# Mutating a nanobody against S-adenosylmethionine decarboxylase

The starting design is a nanobody that sits against a helix near the C-terminus of S-adenosylmethionine decarboxylase from Pseudomonadota, reaching onto the loop and strand beyond. All structures and binding outcomes here are predictions, with no experimental measurements behind them.

Target sequence: MKNLAPEVFRQRLLIEGKYEIEVHVETVHQFFDALLSGLEANAAGDAIVNSSIGQGKPENQGIEAFIPLIESGVALYTWELSGFISLIIYTCKAFDENKALKIVEEFFQLSQMEFKSF

Starting nanobody: QVQLQESGGGLVQTGGSLRLSCKASGRTDDIMKMAWSRQAPGKQREFVASIAAVVGITYYSGSVKGRFTVSRDNAKETVYLQMNDLKPEDSAVYYCAARARLRSGSPRGDYDYWGRGTQVTVSS

Numbering runs sequentially along each chain and follows no antibody scheme. All three binding loops converge on target Glu106. In CDR1, Met32 lies against target Glu105 and Glu106, while Lys33 hydrogen-bonds to target Gln109. CDR2 lays Ala52, Val54, Val55 and Ile57 along the helix, with both valine backbones bonding to Glu106. In CDR3, Arg101 forms salt bridges with both glutamates, Leu102 tucks between helix and strand, and Arg108 bonds to the backbone of target Leu110.

Each design is compared with its parent, the best design up to that point.

## 1. P107K

P107K yields a binder predicted to grip the target about as firmly as the parent. In CDR3, Pro107 has no steady partner, whereas lysine rests against target Gln112. CDR1 gains backbone hydrogen bonds to target Asn98 and Lys102, but binder Arg101 loses its salt bridge to Glu105. These changes may cancel, and the parent stays.

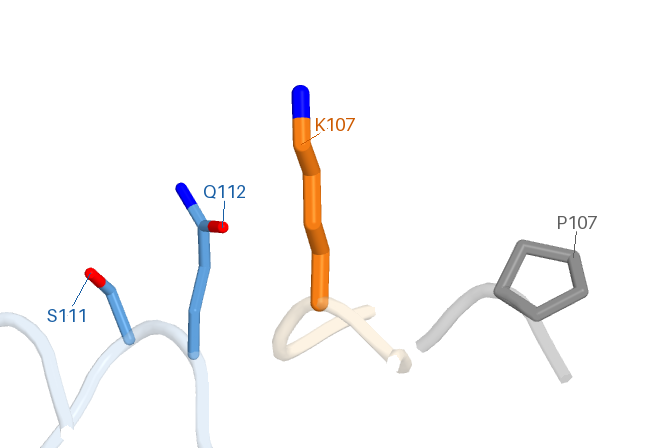
P107K beside target Ser111 and Gln112, with the old binder laid onto the new pose, the old side chain gray, the new one orange and target residues blue. Dashes in these pictures mark polar contacts in a single prediction; the text follows the consensus of the predictions, so the two can differ.

## 2. R101W

In the R101W variant, the modelled interaction is weakened. This CDR3 tryptophan lies across target Lys102, Glu105 and Glu106. It removes arginine's positive charge from beside Lys102 but gives up both salt bridges, and packing alone apparently cannot make up the difference.

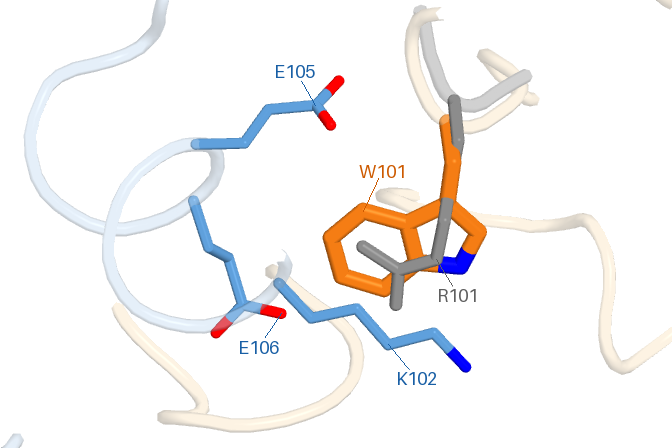
R101W with target Lys102, Glu105 and Glu106.

## 3. D29W

D29W seems to hurt predicted binding badly. Asp29 in CDR1 only grazes target Lys102, yet with tryptophan there the complex cannot be placed reliably. So slight a contact does not explain so large a loss.

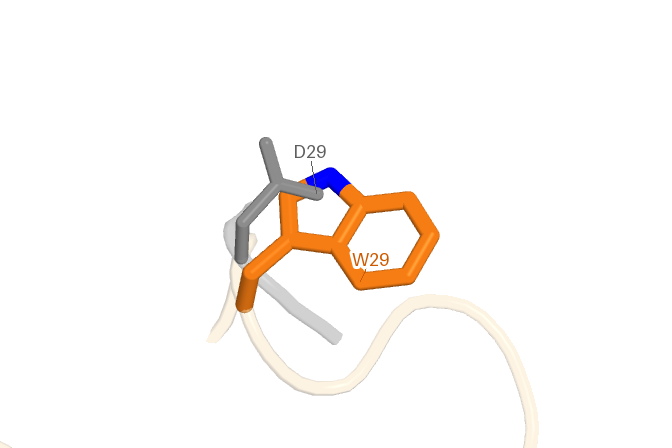
D29W, with no target residue near enough to draw.

## 4. V55I

The computed effect of V55I on binding, judged against the parent, is neutral. Isoleucine keeps this CDR2 position's contacts with target Ile103 and Glu106, including the backbone hydrogen bond, and also reaches target Phe107. The extra carbon fits without evident benefit, so valine stays.

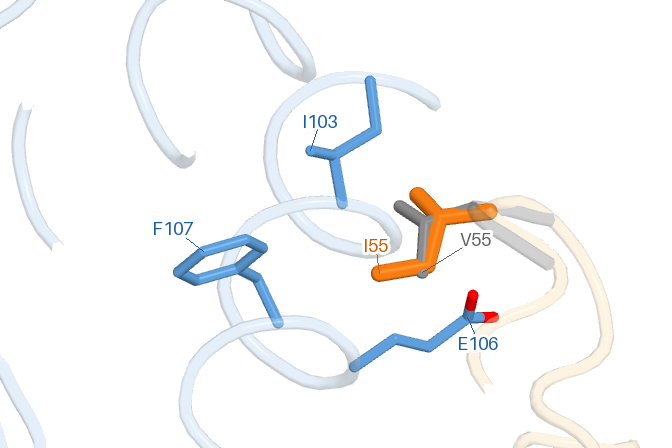
V55I with target Ile103, Glu106 and Phe107.

## 5. R101Y

R101Y against the parent: the predicted advantage goes to the variant. Like tryptophan, tyrosine trades the salt bridges for packing across target Lys102, Glu105 and Glu106, but it also hydrogen-bonds to Glu106. Binder Arg108 meanwhile picks up a salt bridge to Glu105. An uncharged ring with a polar tip probably suits this patch of mixed charges, and R101Y is carried forward.

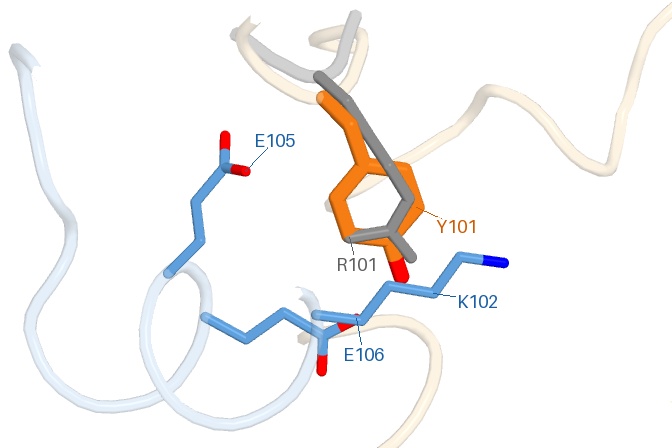
R101Y with target Lys102, Glu105 and Glu106.

## 6. D29Y

D29Y yields a binder expected to hold the target far less firmly than the parent. Aspartate's glancing contact with target Lys102 again gives way to an uncertain pose. With two aromatics failing here, CDR1 may need aspartate's size or charge, though the contacts cannot tell us.

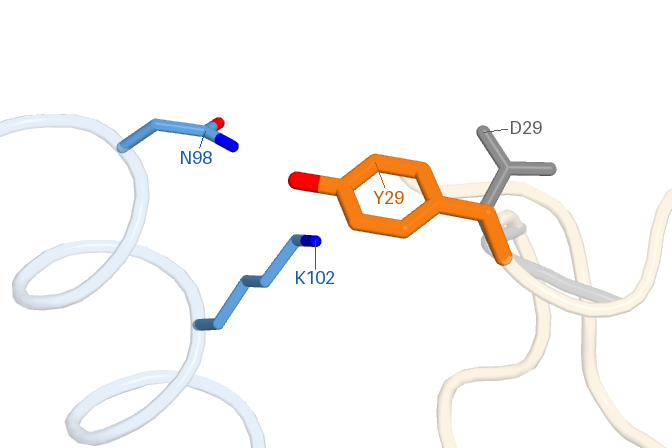
D29Y laid onto the parent's pose, near target Asn98 and Lys102.

## 7. A53S and P107K

With A53S and P107K, the predicted interaction is strengthened. Ser53 in CDR2 only brushes target Glu106, as alanine does. Lys107 settles against target Gln112, where proline merely skims the strand. P107K alone is neutral in the starting background, so the gain could come from the serine, the pairing or the presence of binder Tyr101. Both mutations are carried forward.

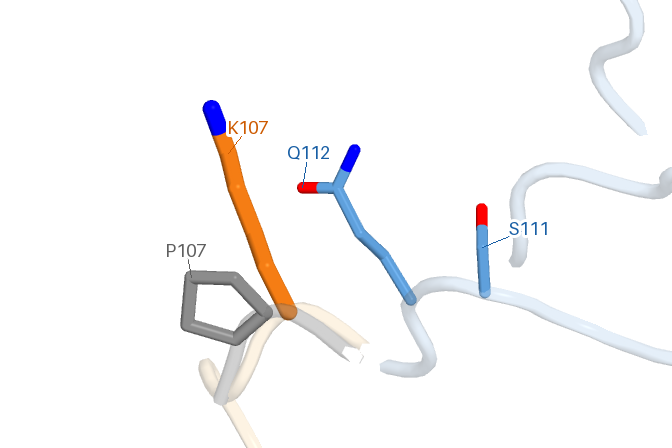
P107K with target Ser111 and Gln112.

## 8. I57M and L102R

I57M with L102R appears to damage modelled binding severely. Met57 in CDR2 keeps isoleucine's contact with target Phe107. Arg102 holds on to target Glu105 but loses leucine's packing against Leu110, Ser111 and Gln112, and binder Arg108 lets go of Glu105 and Ser111. A long, charged side chain in leucine's niche is the likelier culprit, although neither mutation is tested alone.

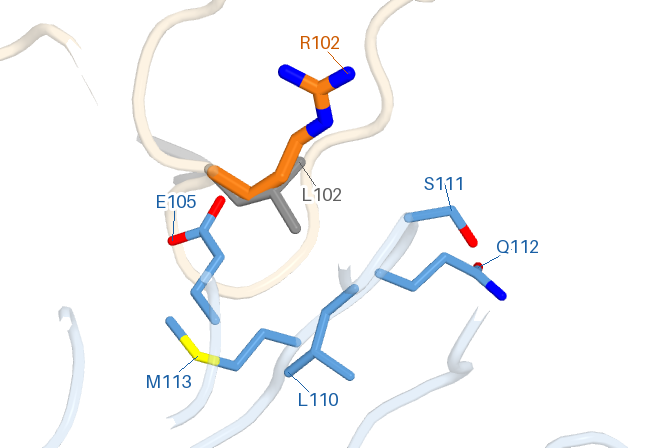
L102R with target Glu105 and Leu110 through Met113.

## 9. D29S and L102V

The effect of D29S and L102V is a large reduction in predicted binding. In the parent, Asp29 makes a backbone hydrogen bond to target Lys102, and binder Leu102 spans helix and strand. The variant has no dependable pose. Valine may be too short for that span, but losing the aspartate could matter as much.

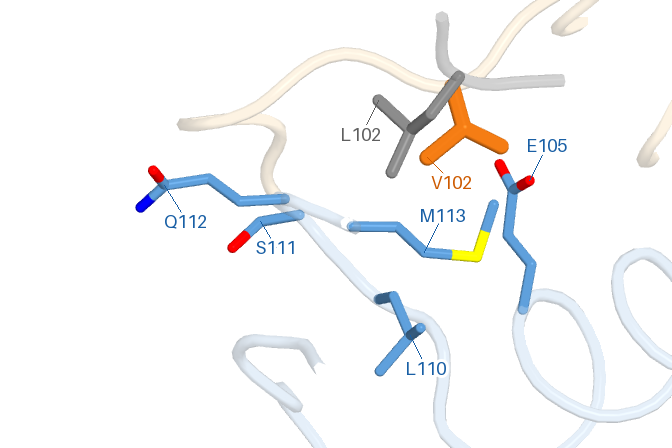
L102V laid onto the parent's pose, with target Glu105 and Leu110 through Met113.

## 10. L102H and G105S

L102H and G105S against the parent: a wide computed advantage to the parent. His102 keeps the backbone bond to target Glu105 but none of leucine's packing. Further along CDR3, Gly105 bonds through its backbone to target Met113 and Glu114, and serine loses both links. Either mutation could be loosening the loop from the strand.

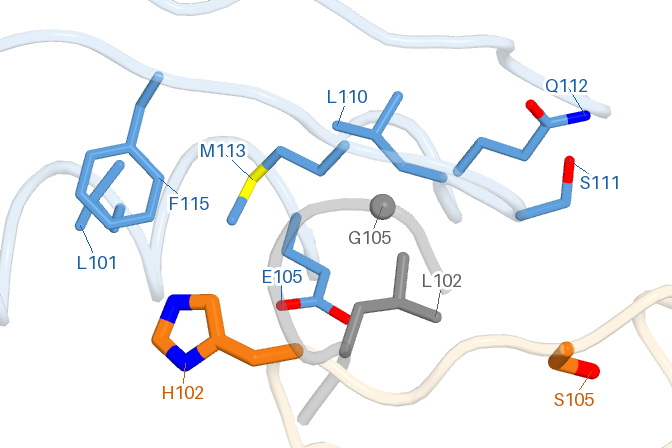
L102H and G105S with target Leu101, Glu105, Leu110 through Met113, and Phe115.

## 11. Y101K

Y101K yields a binder predicted to grip far less firmly than the parent. Tyrosine's ring and its hydrogen bond to target Glu106 are gone, and no reliable pose emerges. Lysine might seem a natural partner for the two glutamates, but it has no flat face and would presumably bring a positive charge back beside target Lys102.

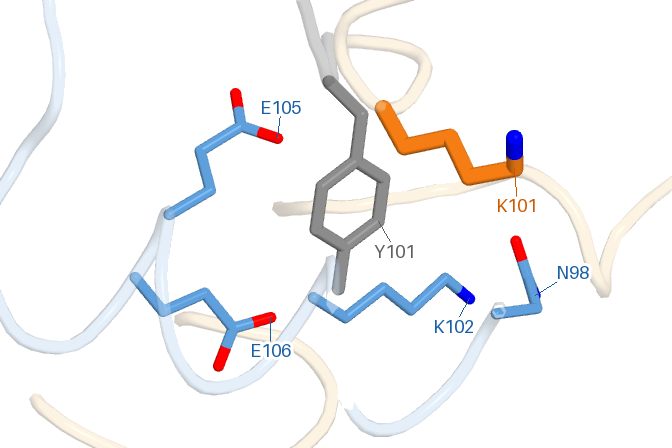
Y101K with target Asn98, Lys102, Glu105 and Glu106.

## 12. V54Y and G105I

In the V54Y and G105I variant, the modelled interaction is greatly weakened. Tyr54 keeps the CDR2 backbone bond to target Glu106, but its packing shifts from target Lys102 and Glu106 to Lys99 and Ile103. Ile105 loses glycine's bonds to the strand, as serine does. This suggests that a side chain fits poorly there, though the bulky tyrosine may share the blame.

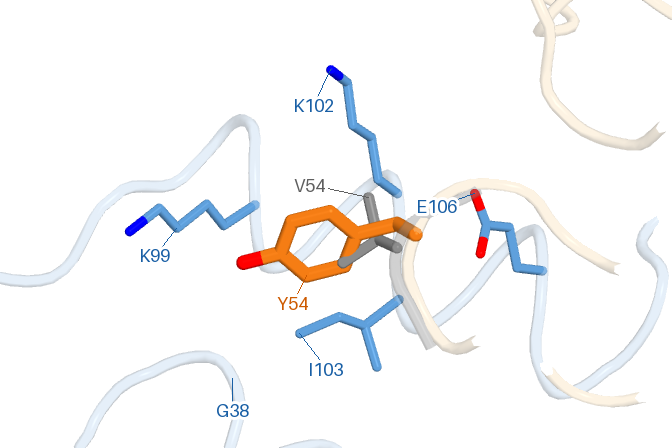
V54Y with target Lys99, Lys102, Ile103 and Glu106.

## 13. A52I and Y101R

A52I with Y101R looks very harmful to predicted binding. Binder Ala52 and Tyr101 both rest against target Glu106 in the parent, and the variant cannot be placed with confidence. Restoring arginine undoes an earlier gain, and isoleucine may crowd the glutamate, but their shares cannot be separated.

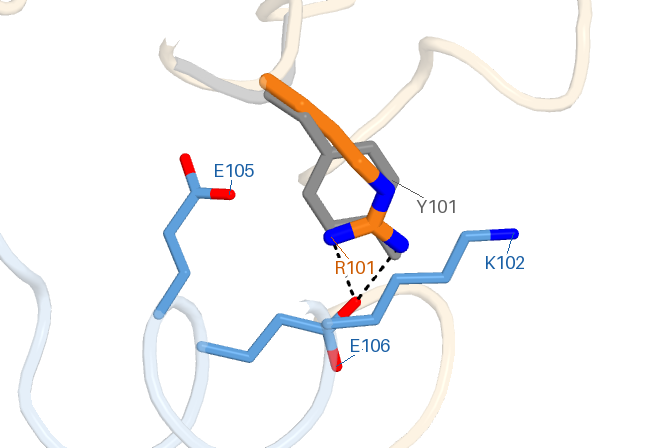
Y101R with target Lys102, Glu105 and Glu106.

## 14. Y101F

Judged against the parent, the effect of Y101F is a steep reduction in computed binding. Only the hydroxyl is removed, yet the residue loses both its hydrogen bond to target Glu106 and its packing on the two glutamates, keeping just Lys102. Despite some new contacts elsewhere, binder Lys33 and Arg108 lose their links to target Gln109 and Glu105, respectively. The hydroxyl probably holds the ring in register on the helix.

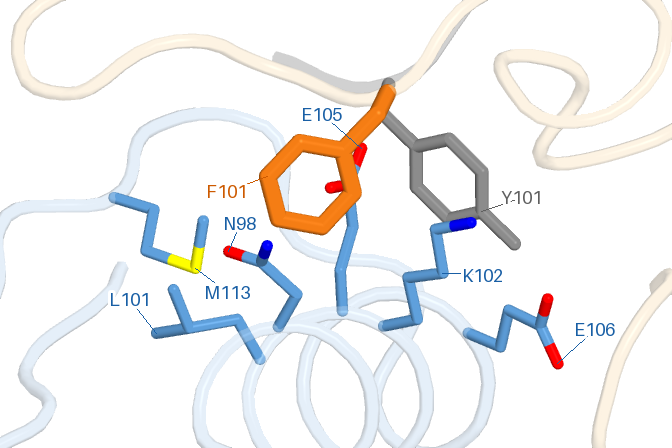
Y101F amid target residues including Lys102, Glu105 and Glu106.

## 15. R103G and S106I

R103G and S106I against the parent: the prediction strongly favors the parent. In CDR3, Arg103 and Ser106 make only light contact with the strand around target Met113, yet the variant has no trustworthy pose. The contacts do not account for this, although a change in loop shape might.

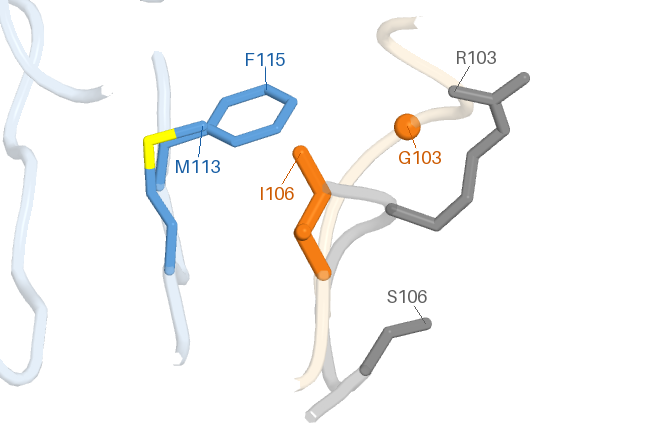
S106I and R103G with target Met113 and Phe115.

## 16. M34V and K107S

M34V and K107S yield a binder expected to hold on about as firmly as the parent. Position 34 in CDR1 has no steady target contact either way, and Ser107 gives up lysine's contact with target Gln112. Binder Gly105 loses its strand bonds, while Arg103 gains contacts with target Asn98, Leu101 and Met113. CDR3 seems to have a second, comparable way to sit, and the parent stays.

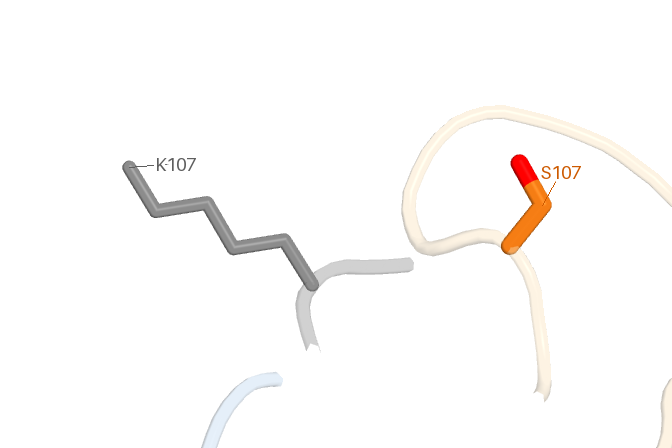
K107S, with the old binder laid onto the new pose and no target residue near enough to draw.

## 17. A52V and R108N

A52V with R108N seems to help predicted binding. Val52 rests against target Glu106, as alanine does, while Asn108 gives up arginine's salt bridge to target Glu105 and its contacts with Ser111. Binder Gly105 loses its bond to target Met113, but Ser53 gains a backbone bond to Glu106, and Arg103 engages target Asn98 and Leu101. A better seat on the helix may outweigh the losses along the strand. Neither mutation can be credited alone, and both are carried forward.

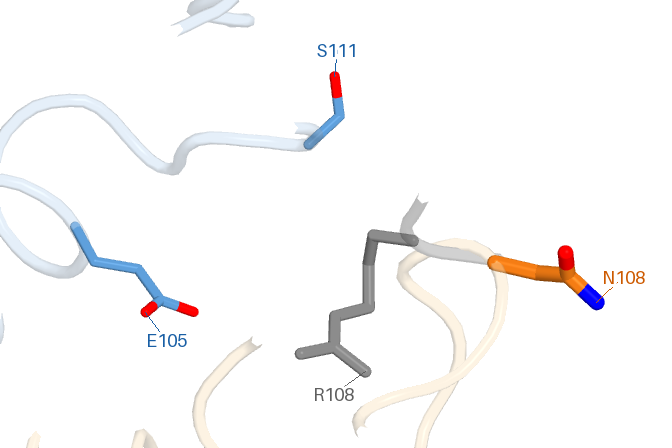
R108N with target Glu105 and Ser111.

## 18. S53G and R99K

With S53G and R99K, the modelled interaction is much weaker. Gly53 loses serine's backbone bond to target Glu106, and Lys99 in CDR3 lacks arginine's faint contact with target Leu110 and Ser111. Binder Asp29, Met32 and Val54 each lose a helix contact too. A more flexible CDR2 is a plausible cause, but R99K may contribute, and neither is kept.

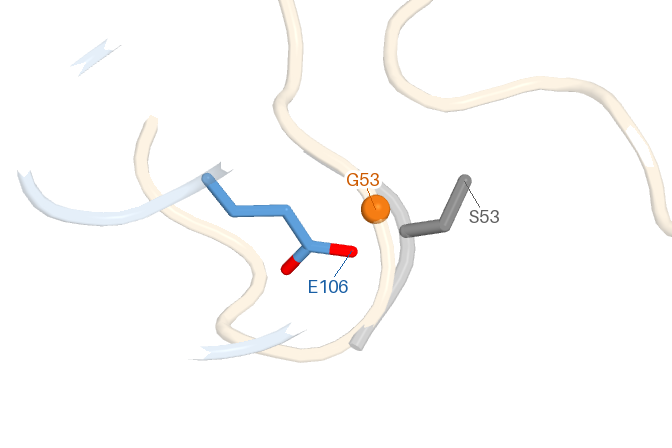
S53G with target Glu106.

## What this target wants from a binder

The best binder is design 17, carrying A52V, A53S, R101Y, P107K and R108N. It is predicted to bind far better than the starting nanobody, with a confidently modelled interface.

Final nanobody: QVQLQESGGGLVQTGGSLRLSCKASGRTDDIMKMAWSRQAPGKQREFVASIVSVVGITYYSGSVKGRFTVSRDNAKETVYLQMNDLKPEDSAVYYCAARAYLRSGSKNGDYDYWGRGTQVTVSS

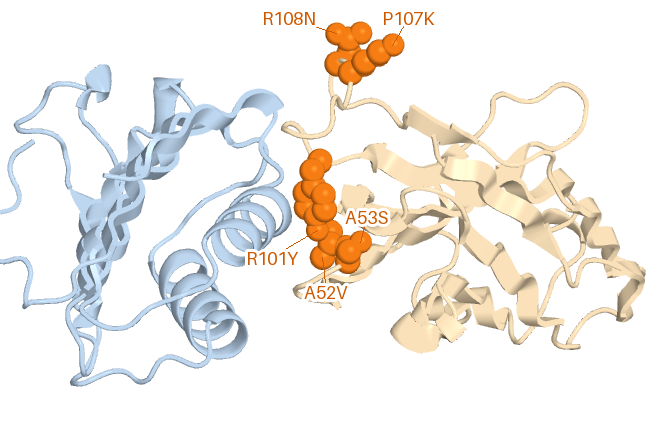
The final complex, with the target pale blue, the binder pale orange and the side chains that differ from the start as orange spheres.

The predictions favor a binder that surrounds target Glu106 with hydrogen bonds and close packing. CDR2 supplies backbone bonds from Ser53, Val54 and Val55, while its aliphatic side chains cover the helix out to target Phe107. Met32 and Lys33 in CDR1 hold the glutamate pair and target Gln109, respectively. At binder position 101, the preference is for tyrosine, apparently for ring and hydroxyl together, since arginine, lysine, tryptophan and phenylalanine all fare worse.

They also favor leucine at binder position 102, bridging helix and strand, along with glycine at 105 and an arginine at 103 that reaches target Asn98, Leu101 and Phe115. The evidence for these three comes only from paired mutations.

The changes to avoid, on these predictions, are aromatics in place of binder Asp29, a positive charge at 101 and, less certainly, extra bulk at 54 or 105. Salt bridges to the target's glutamates appear dispensable, since predicted binding improves in designs that remove them from binder positions 101 and 108.